The target was a transferase from Alphaproteobacteria.

Target sequence: MGENSVILEECTVQPYARLGVGTILWSKVHIGHHAQVGDFCFFASFCGIAGNARVGDCTFFGGQSGLVDNLGVGSNCIVGAGTILTENVPDGALAVSRGVRIVPNGARRFARTLLG

Starting binder sequence: GEITAEEIDGMSFEELMKAMSKLVRKAKSRKEAEEFNEAFEEAVEDATDSDDYEKFQKAFKKAIKKVMKAQ

Folding the sequences together gives this model.
């Protein structure tokens, strides 16, 4: 663990994960195996950093945001709340998600296609 | 040492994140910690709607100053 790190309750830091100096995990944050997290990052509650993921220094993750396996977020980034990153994010970026797609009866239609 | 409001205004984003780390470490109660969370959630929400990185930094500075005044 990096010096002066703060980890609140119910966080998971899996084997071989590394956290830098001054990085803060709010409640119920998950840091996956072999993940590499730099210095002075902030992870709001319920963030998930998947296995082998990389996060630079001084990067902010809003609540319930996440980063999937084997991807990286650079330094000095801001990840908006509820944003799940499925691609690499360069240094200094703001990464946010915009809304959801709702397909009425989509589950029923999908089941018919799969069975057909 | 103690961080002043004027110093906050001059900080880079990297410096703001370091300052935030220091403030969180100094929180004396769960109430203070929750006030940090509220201030930063508000900052993220304001900036996220604008898609403007500089607005996020400004909101962060405002949130840090608010927390400092509460302490």
């Amino acid at each position: 663990m990096g010096e002066n790190s703060v980890i609140l309750e119910e966080c998971t830091v899996q084997p071989y994960a590394r956290l830098g100096v001054g990085t803060i995990l709010w409640s119920k944050v998950h840091i996956g195996h072999h993940a590499q997290v730099g210095d002075f990052c902030f992870f709001a509650s319920f963030c998930g950093i998947a296995g082998n993921a990389r996060v630079g220094d001084c990067t902010f993750f809003g609540g319930q945001s996440g980063l999937v396996d084997n991807l990286g977020v650079g330094s000095n980034c801001i990840v908006g709340a509820g944003t799940i990153l499925t691609e690499n994010v360069p240094d200094g970026a703001l990464a946010v998600s915009r809304g959801v797609r709702i397909v009425p009866n989509g589950a029923r239609r999908f089941a018919r296609t799969l069975l057909g | 040492g103690e961080i002043t409001a004027e110093e906050i205004d001059g900080m880079s984003f990297e410096e703001l994140m370091k300052a935030m780390s220091k403030l969180v470490r100094k929180a004396k109660s769960r109430k203070e910690a929750e006030e940090f969370n509220e201030a930063f959630e508000e900052a993220v929400e304001d900036a996220t709607d604008s898609d403007d990185y500089e607005k996020f930094q400004k909101a962060f500075k405002k949130a840090i100053k608010k927390v400092m005044k509460a302490q």

All structures and outcomes reported here were predicted computationally, and none was tested experimentally.

## Design 1

The starting binder received E14A and S21Q in helix 2, V44A in helix 3 and Y53E in helix 4. E14 had touched target C58, and V44 target F60. S21 and Y53 had hydrogen-bonded to the backbones of target G22 and N76 and touched target F40 and I78, respectively. The predicted verdict was a large loss. No reliable pose emerged, possibly because V44A and Y53E withdrew nonpolar surface.

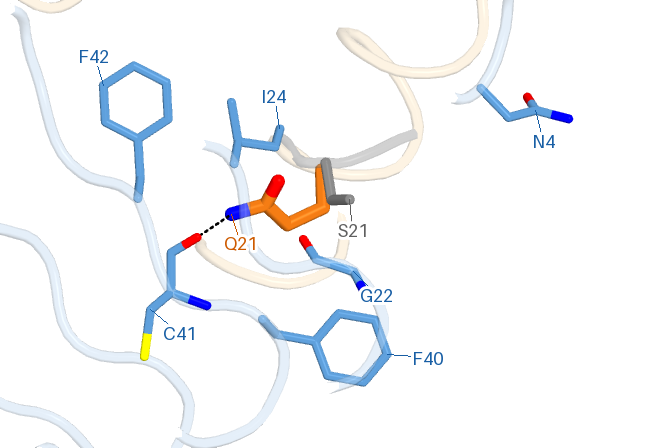
S21Q is shown with target G22 and F40, with the old side chain gray, the new one orange and target residues blue. Only one of the repeated predictions is pictured each time, with dashes for its possible hydrogen bonds; the text follows the consensus of the predictions, so the two can differ.

## Design 2

This design combined F13I, K18I and S21L in helix 2 with F56W in helix 4. F13 had contacted target N76 and I78, K18 target F40, S21 target G22 and F40, and F56 target I78. The set appeared strongly unfavorable to predicted binding. The binder could not be placed with confidence; leucine's inability to replace the serine's side-chain hydrogen bond may have contributed.

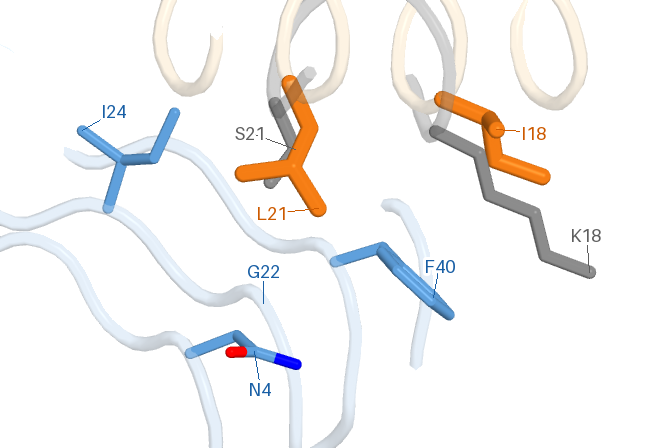
S21L and K18I are shown with target G22 and F40.

## Design 3

S21I, R30K, Y53W and F60Y altered the backbone bonds to target G22 and N76, a salt bridge from helix 3 to target E9, and a contact from helix 4 to target F60. The computed outcome was a greatly destabilized complex. Its geometry was uncertain, although position 21 had again lost its polar group.

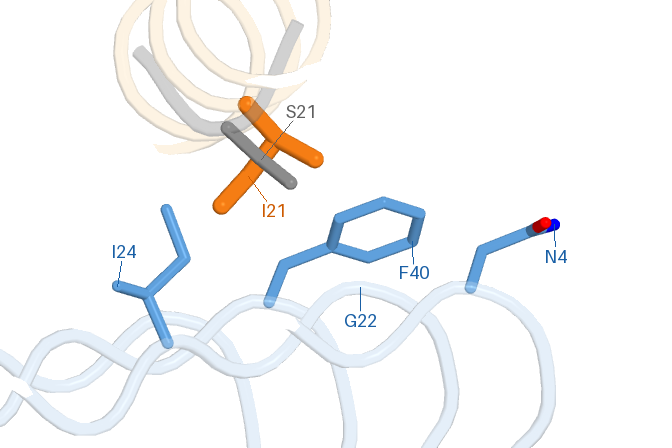
S21I is shown with target G22, I24 and F40.

## Design 4

K18S was combined with N37D in helix 3 and the loop replacements D51T and D52R. K18 had rested on target F40, N37 and D51 had grazed target W26 and L94, and D52 had lacked a steady partner. Binding was expected to be far weaker than the parent's. No dependable pose was obtained, and the modest original contacts did not explain so large a loss.

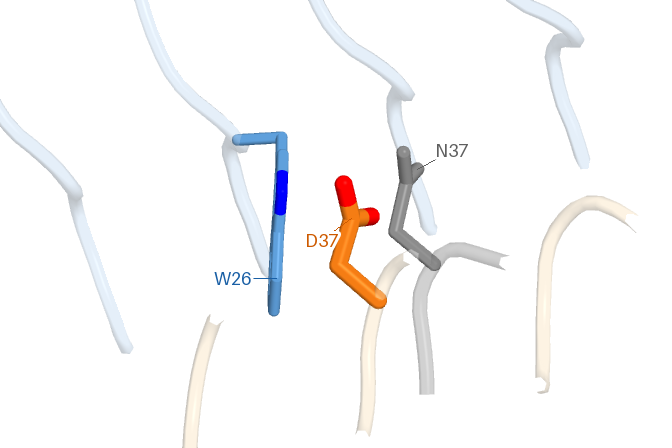
N37D, laid onto the parent's pose, is shown beside target W26.

## Design 5

The replacements were F13S, R30E, D49H and F60L. F13 had touched target N76 and I78, R30 had paired with target E9, and binder F60 had met target F60; loop residue D49 had no lasting contact. Predicted binding worsened sharply. The pose was unresolved, but removing aromatic rings and placing an acid near target E9 were plausible causes.

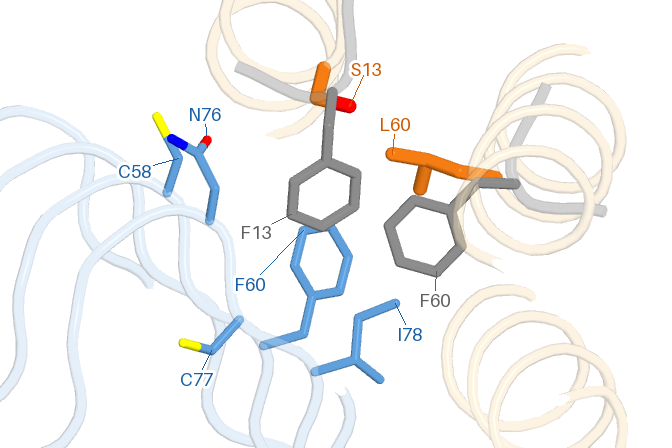
F13S and F60L are shown with target F60, N76 and I78.

## Design 6

F40M in helix 3 accompanied Y53M and F56V. Binder F40 had touched target F60, while Y53 and F56 had lain against target I78, with Y53 also bonding to the target's N76 backbone. When these replacements were introduced, predicted binding improved, and the design became the parent.

M40 retained target F60, and M53 and V56 each contacted target I78 and L94. Binder N37 and V44 gained target F42 and I78, respectively, while M17 lost target F42. Smaller aliphatic side chains may have fitted this hydrophobic patch well enough to offset the lost hydrogen bond.

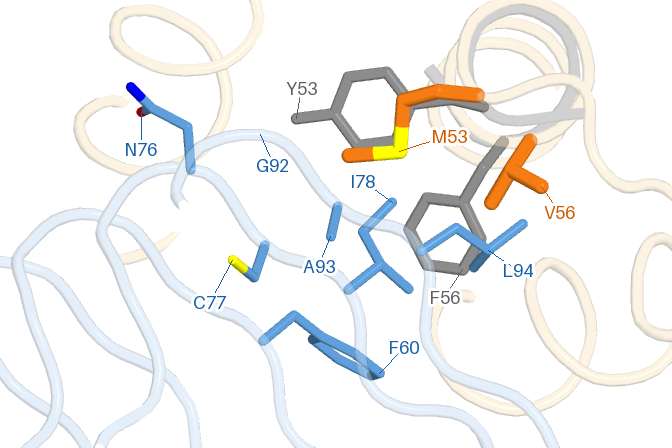
Y53M and F56V are shown with target N76, I78 and L94.

## Design 7

E14S and S21N were combined with A33M and E45Q in helix 3. E14 had touched target C58, S21 target G22 and F40, and A33 target W26; E45 had brushed target A81. The computed verdict was a gain, and all four replacements were carried forward.

N21 hydrogen-bonded to the backbones of both target N4 and G22, and M33 reached target L8 as well as W26. S14 kept target C58, while Q45 made no steady contact. The short amide's additional bond and methionine's longer reach probably helped, although neither was tested alone.

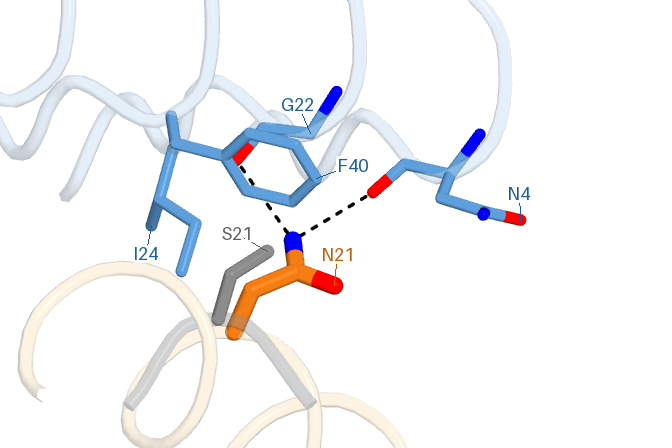
S21N is shown with target N4, G22 and F40.

## Design 8

This design carried M20L and R25Q in helix 2, plus R30Y and M33W. M20 had touched target F42 and F60, R25 target N4 and V6, R30 target E9, and M33 target L8 and W26. Together they seemed inconsequential for predicted binding, and the parent was retained.

L20 kept only target F42, Q25 bonded to the target's N4 backbone, and W33 kept target W26. Y30 exchanged the salt bridge for contact with target L8 and W26, suggesting that gains and losses roughly cancelled.

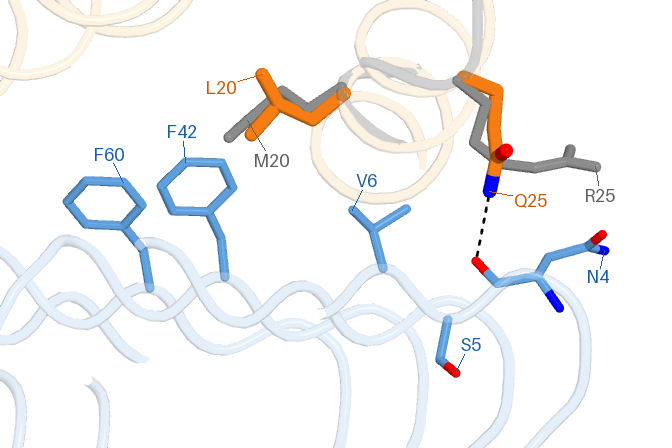
R25Q and M20L are shown with target N4, V6, F42 and F60.

## Design 9

The replacements were K18H, M33D, D51P and V56A. K18 had contacted target F40, M33 target L8 and W26, and V56 target I78 and L94; D51 had skimmed target L94 and V96. The modelled complex was destabilized.

H18 preserved its contact, but D33, P51 and A56 only grazed target W26, L94 and I78, respectively. A charged residue at 33 and a very small one at 56 probably left nonpolar surface poorly covered.

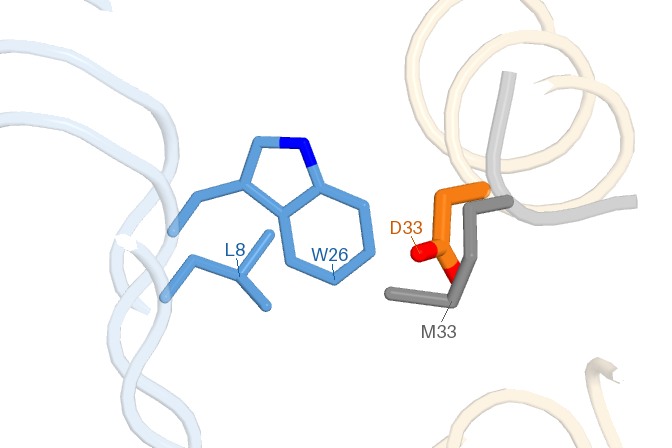
M33D is shown with target L8 and W26.

## Design 10

F13N and M17Q in helix 2 were joined by V56L and F60L. M17 had spanned target C41, F42, C58 and F60. The other three had shared target I78, with F13 also touching target N76, V56 target L94, and binder F60 target F60. Binding was expected to fall far below the parent's. No credible pose was found, perhaps because polar amides suited this hydrophobic center poorly.

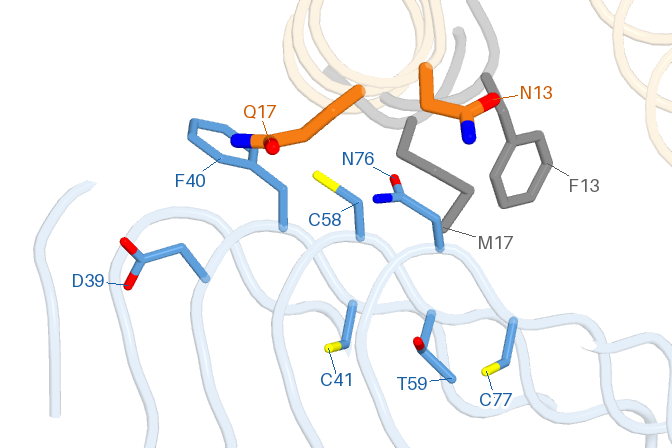
M17Q and F13N, laid onto the parent's pose, are shown with target C41, C58 and N76.

## Design 11

This design introduced F13M, V24W, D52V and M53N. F13 had touched target N76 and I78, M53 target I78, and V24, in helix 2, target V6, I24 and W26; D52 had brushed target L94. The predicted verdict on binding was much worse. The arrangement was uncertain, but tryptophan may have crowded valine's site while asparagine weakened nonpolar contact at 53.

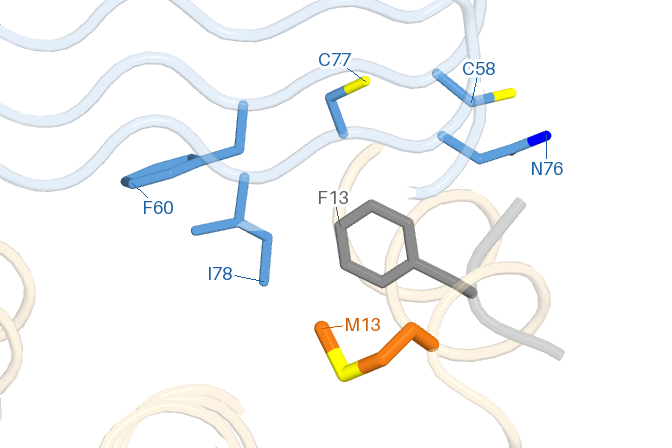
F13M is shown with target N76 and I78.

## Design 12

M20I was combined with F36Y, N37E and E41N in helix 3. M20 had contacted target F42 and F60, and F36 target W26 and F42. N37 had hydrogen-bonded to target W26, while E41 had no steady partner. With these replacements, predicted binding improved greatly, and the design became the parent.

E37 lay along target W26, F42 and A44 and hydrogen-bonded to target S45, including its backbone. N41 bonded to the target's G63 backbone, and binder R30 and E34 gained bonds to target S27 and W26. I20 kept only target F42, and Y36 lost steady contact. The new polar network was the likeliest source of the gain, with glutamate long enough to cross nonpolar surface and reach target S45.

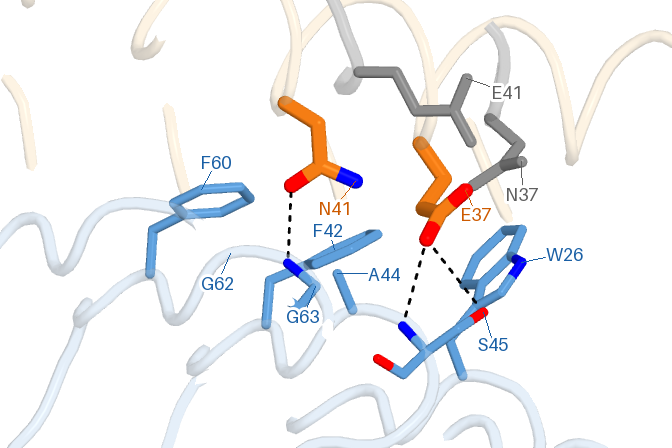
N37E and E41N are shown with target W26, F42, S45 and G63.

## Design 13

The replacements were R25V, R30H, N41L and, in the loop, T48D. R25 had touched target N4 and V6, R30 had bonded to target E9 and S27, N41 to target G63, and T48, through backbone, to target R98. The computed verdict was a loss.

V25, H30 and D48 made only glancing contacts, and L41 met target A44 and G62 without a hydrogen bond. The added nonpolar contact apparently could not compensate for the missing polar interactions.

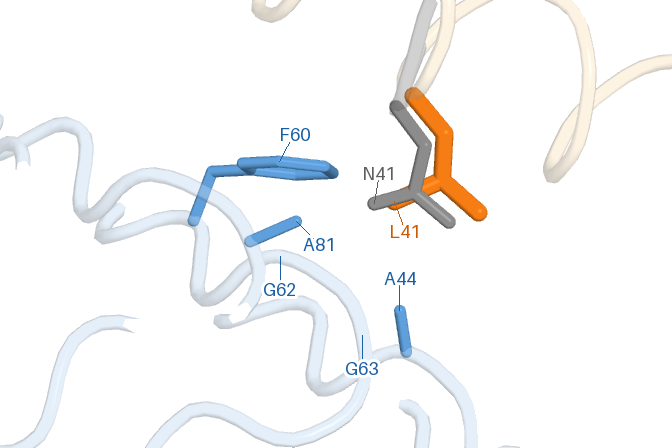
N41L is shown with target A44, G62 and G63.

## Design 14

N21S and M53Y restored starting residues, alongside F60M and V67F in helix 4. N21 had bonded to target N4 and G22, M53 had touched target C77, I78 and L94, and binder F60 target F60; V67 had no regular contact. The combination appeared unfavorable to predicted binding.

Y53 regained the target's N76 backbone and reached target G92 and A93, M60 kept target F60, and F67 stayed uninvolved. However, S21 lost target N4 and I24, and binder E34 lost target W26, which may have outweighed tyrosine's gains.

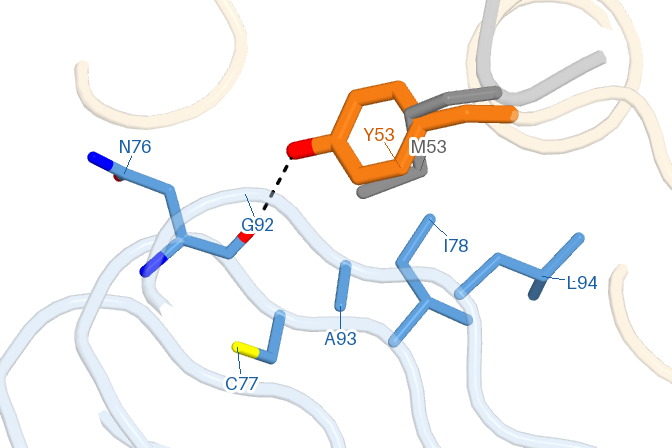
M53Y is shown with target N76, I78, G92 and L94.

## Design 15

This design carried K18I, E37R, M40F and M53L. K18 had touched target F40, E37 target W26, F42, A44 and S45, M40 target F42 and F60, and M53 target C77, I78 and L94. The predicted outcome was a severely destabilized complex.

Binder I18 and F40 preserved their contacts. R37 lost target A44 and the bonds to S45, and L53 touched only target I78 and G92. Arginine's inability to accept hydrogen bonds as glutamate does probably contributed.

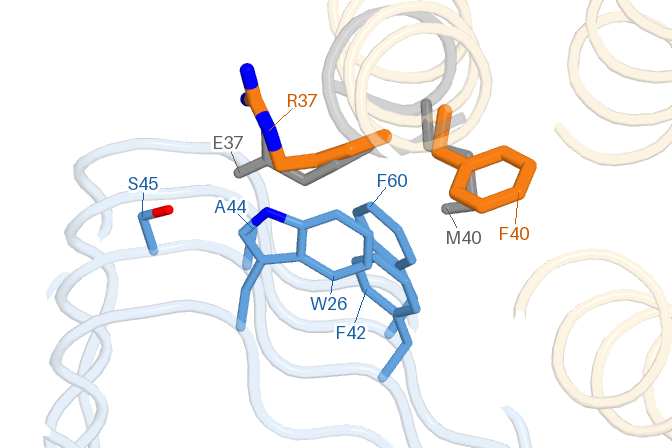
E37R and M40F are shown with target W26, F42, S45 and F60.

## Design 16

R30K, E37A and D49E replaced the residues that had bonded to target E9 and S27, bonded to target S45, and brushed target R98, respectively. Binding was expected to be weaker than the parent's.

K30 kept the salt bridge but lost target S27, and E49 had no steady contact. A37 still touched target W26 and F42 without reaching S45, and binder E34 lost its bond to target W26. This again suggested that the hydrogen bonds from helix 3 mattered.

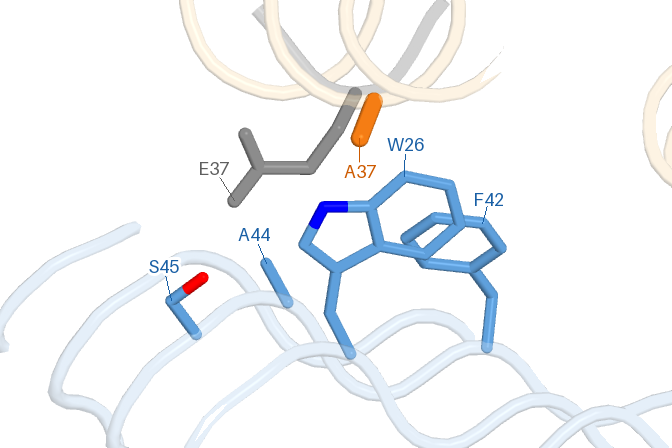
E37A is shown with target W26, F42, A44 and S45.

## Design 17

F13N and M53E were combined with the loop replacement S50R. F13 had contacted target N76 and I78, M53 target C77, I78 and L94, and S50, marginally, target L94. Predicted binding worsened greatly.

N13 kept only target N76, E53 just reached target G92, and R50 had no stable partner. Both N13 and E53 had thus left target I78, consistent with that patch favoring hydrophobic side chains.

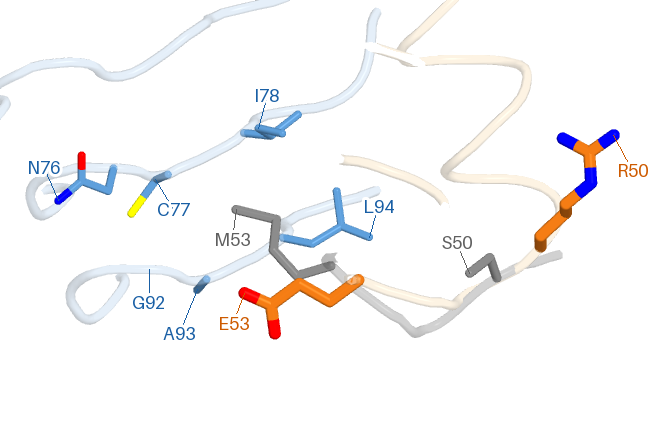
M53E and S50R are shown with target I78, G92 and L94.

## Design 18

The replacements were S14N, M17Y, R25M and E37D. S14 had touched target C58, M17 target C41, F42, C58 and F60, and R25 target N4 and V6; E37 had bonded to target S45. Once they were introduced, predicted binding was much weakened. No trustworthy pose resulted. Tyrosine may have been too bulky at 17, and aspartate too short to reach target S45.

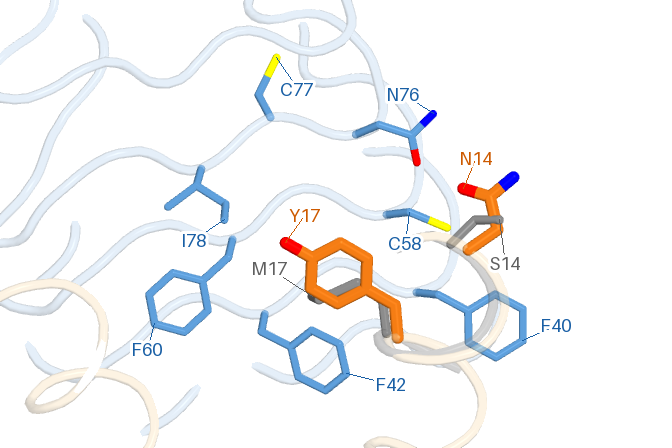
M17Y and S14N are shown with target F42, C58, F60 and N76.

## Final design and target preferences

Design 12, which included the replacements from designs 6 and 7, was the best overall. Its interface was modelled with confidence, and its predicted binding was far better than the starting binder's.

Final binder sequence: GEITAEEIDGMSFSELMKAINKLVRKAKSRKEMEEYEEAMNEAVQDATDSDDMEKVQKAFKKAIKKVMKAQ

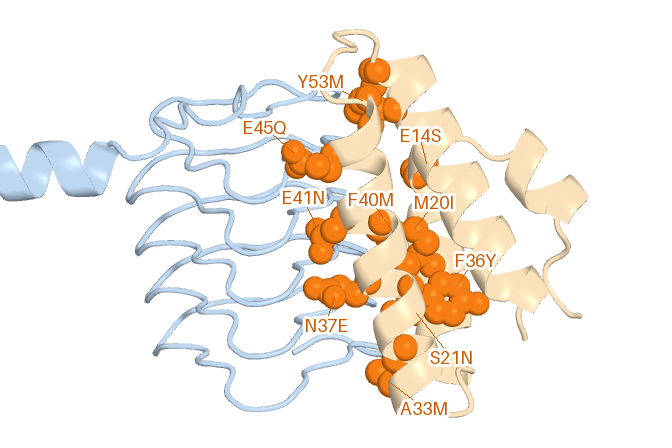
The whole final complex is shown with the target pale blue, the binder pale orange and side chains differing from the start as orange spheres.

Because replacements were always made in groups, preferences at individual positions remained inferences. The predictions favored hydrophobic cover over target F42, F60, I78 and L94, supplied by binder F13, M17, I20, M40, V44, M53, V56 and F60. They likewise favored nonpolar side chains at binder 24 and 33, against target I24, L8 and W26.

Around these patches, the predictions favored polar groups of suitable length: asparagine at 21 for the target's N4 and G22 backbone, glutamate at 37 for target S45, and asparagine at 41 for the target's G63 backbone. Arginine at 30 served target E9 and S27, although a design with tyrosine there had matched its parent. Binder E34 added a bond to target W26, and T48 and D51 engaged target R98.

The predictions argued against replacing binder F13, M17 or F60, placing acids at 33 or 53, putting long or nonpolar side chains at 21, and giving up the hydrogen bonds made from 37 and 41.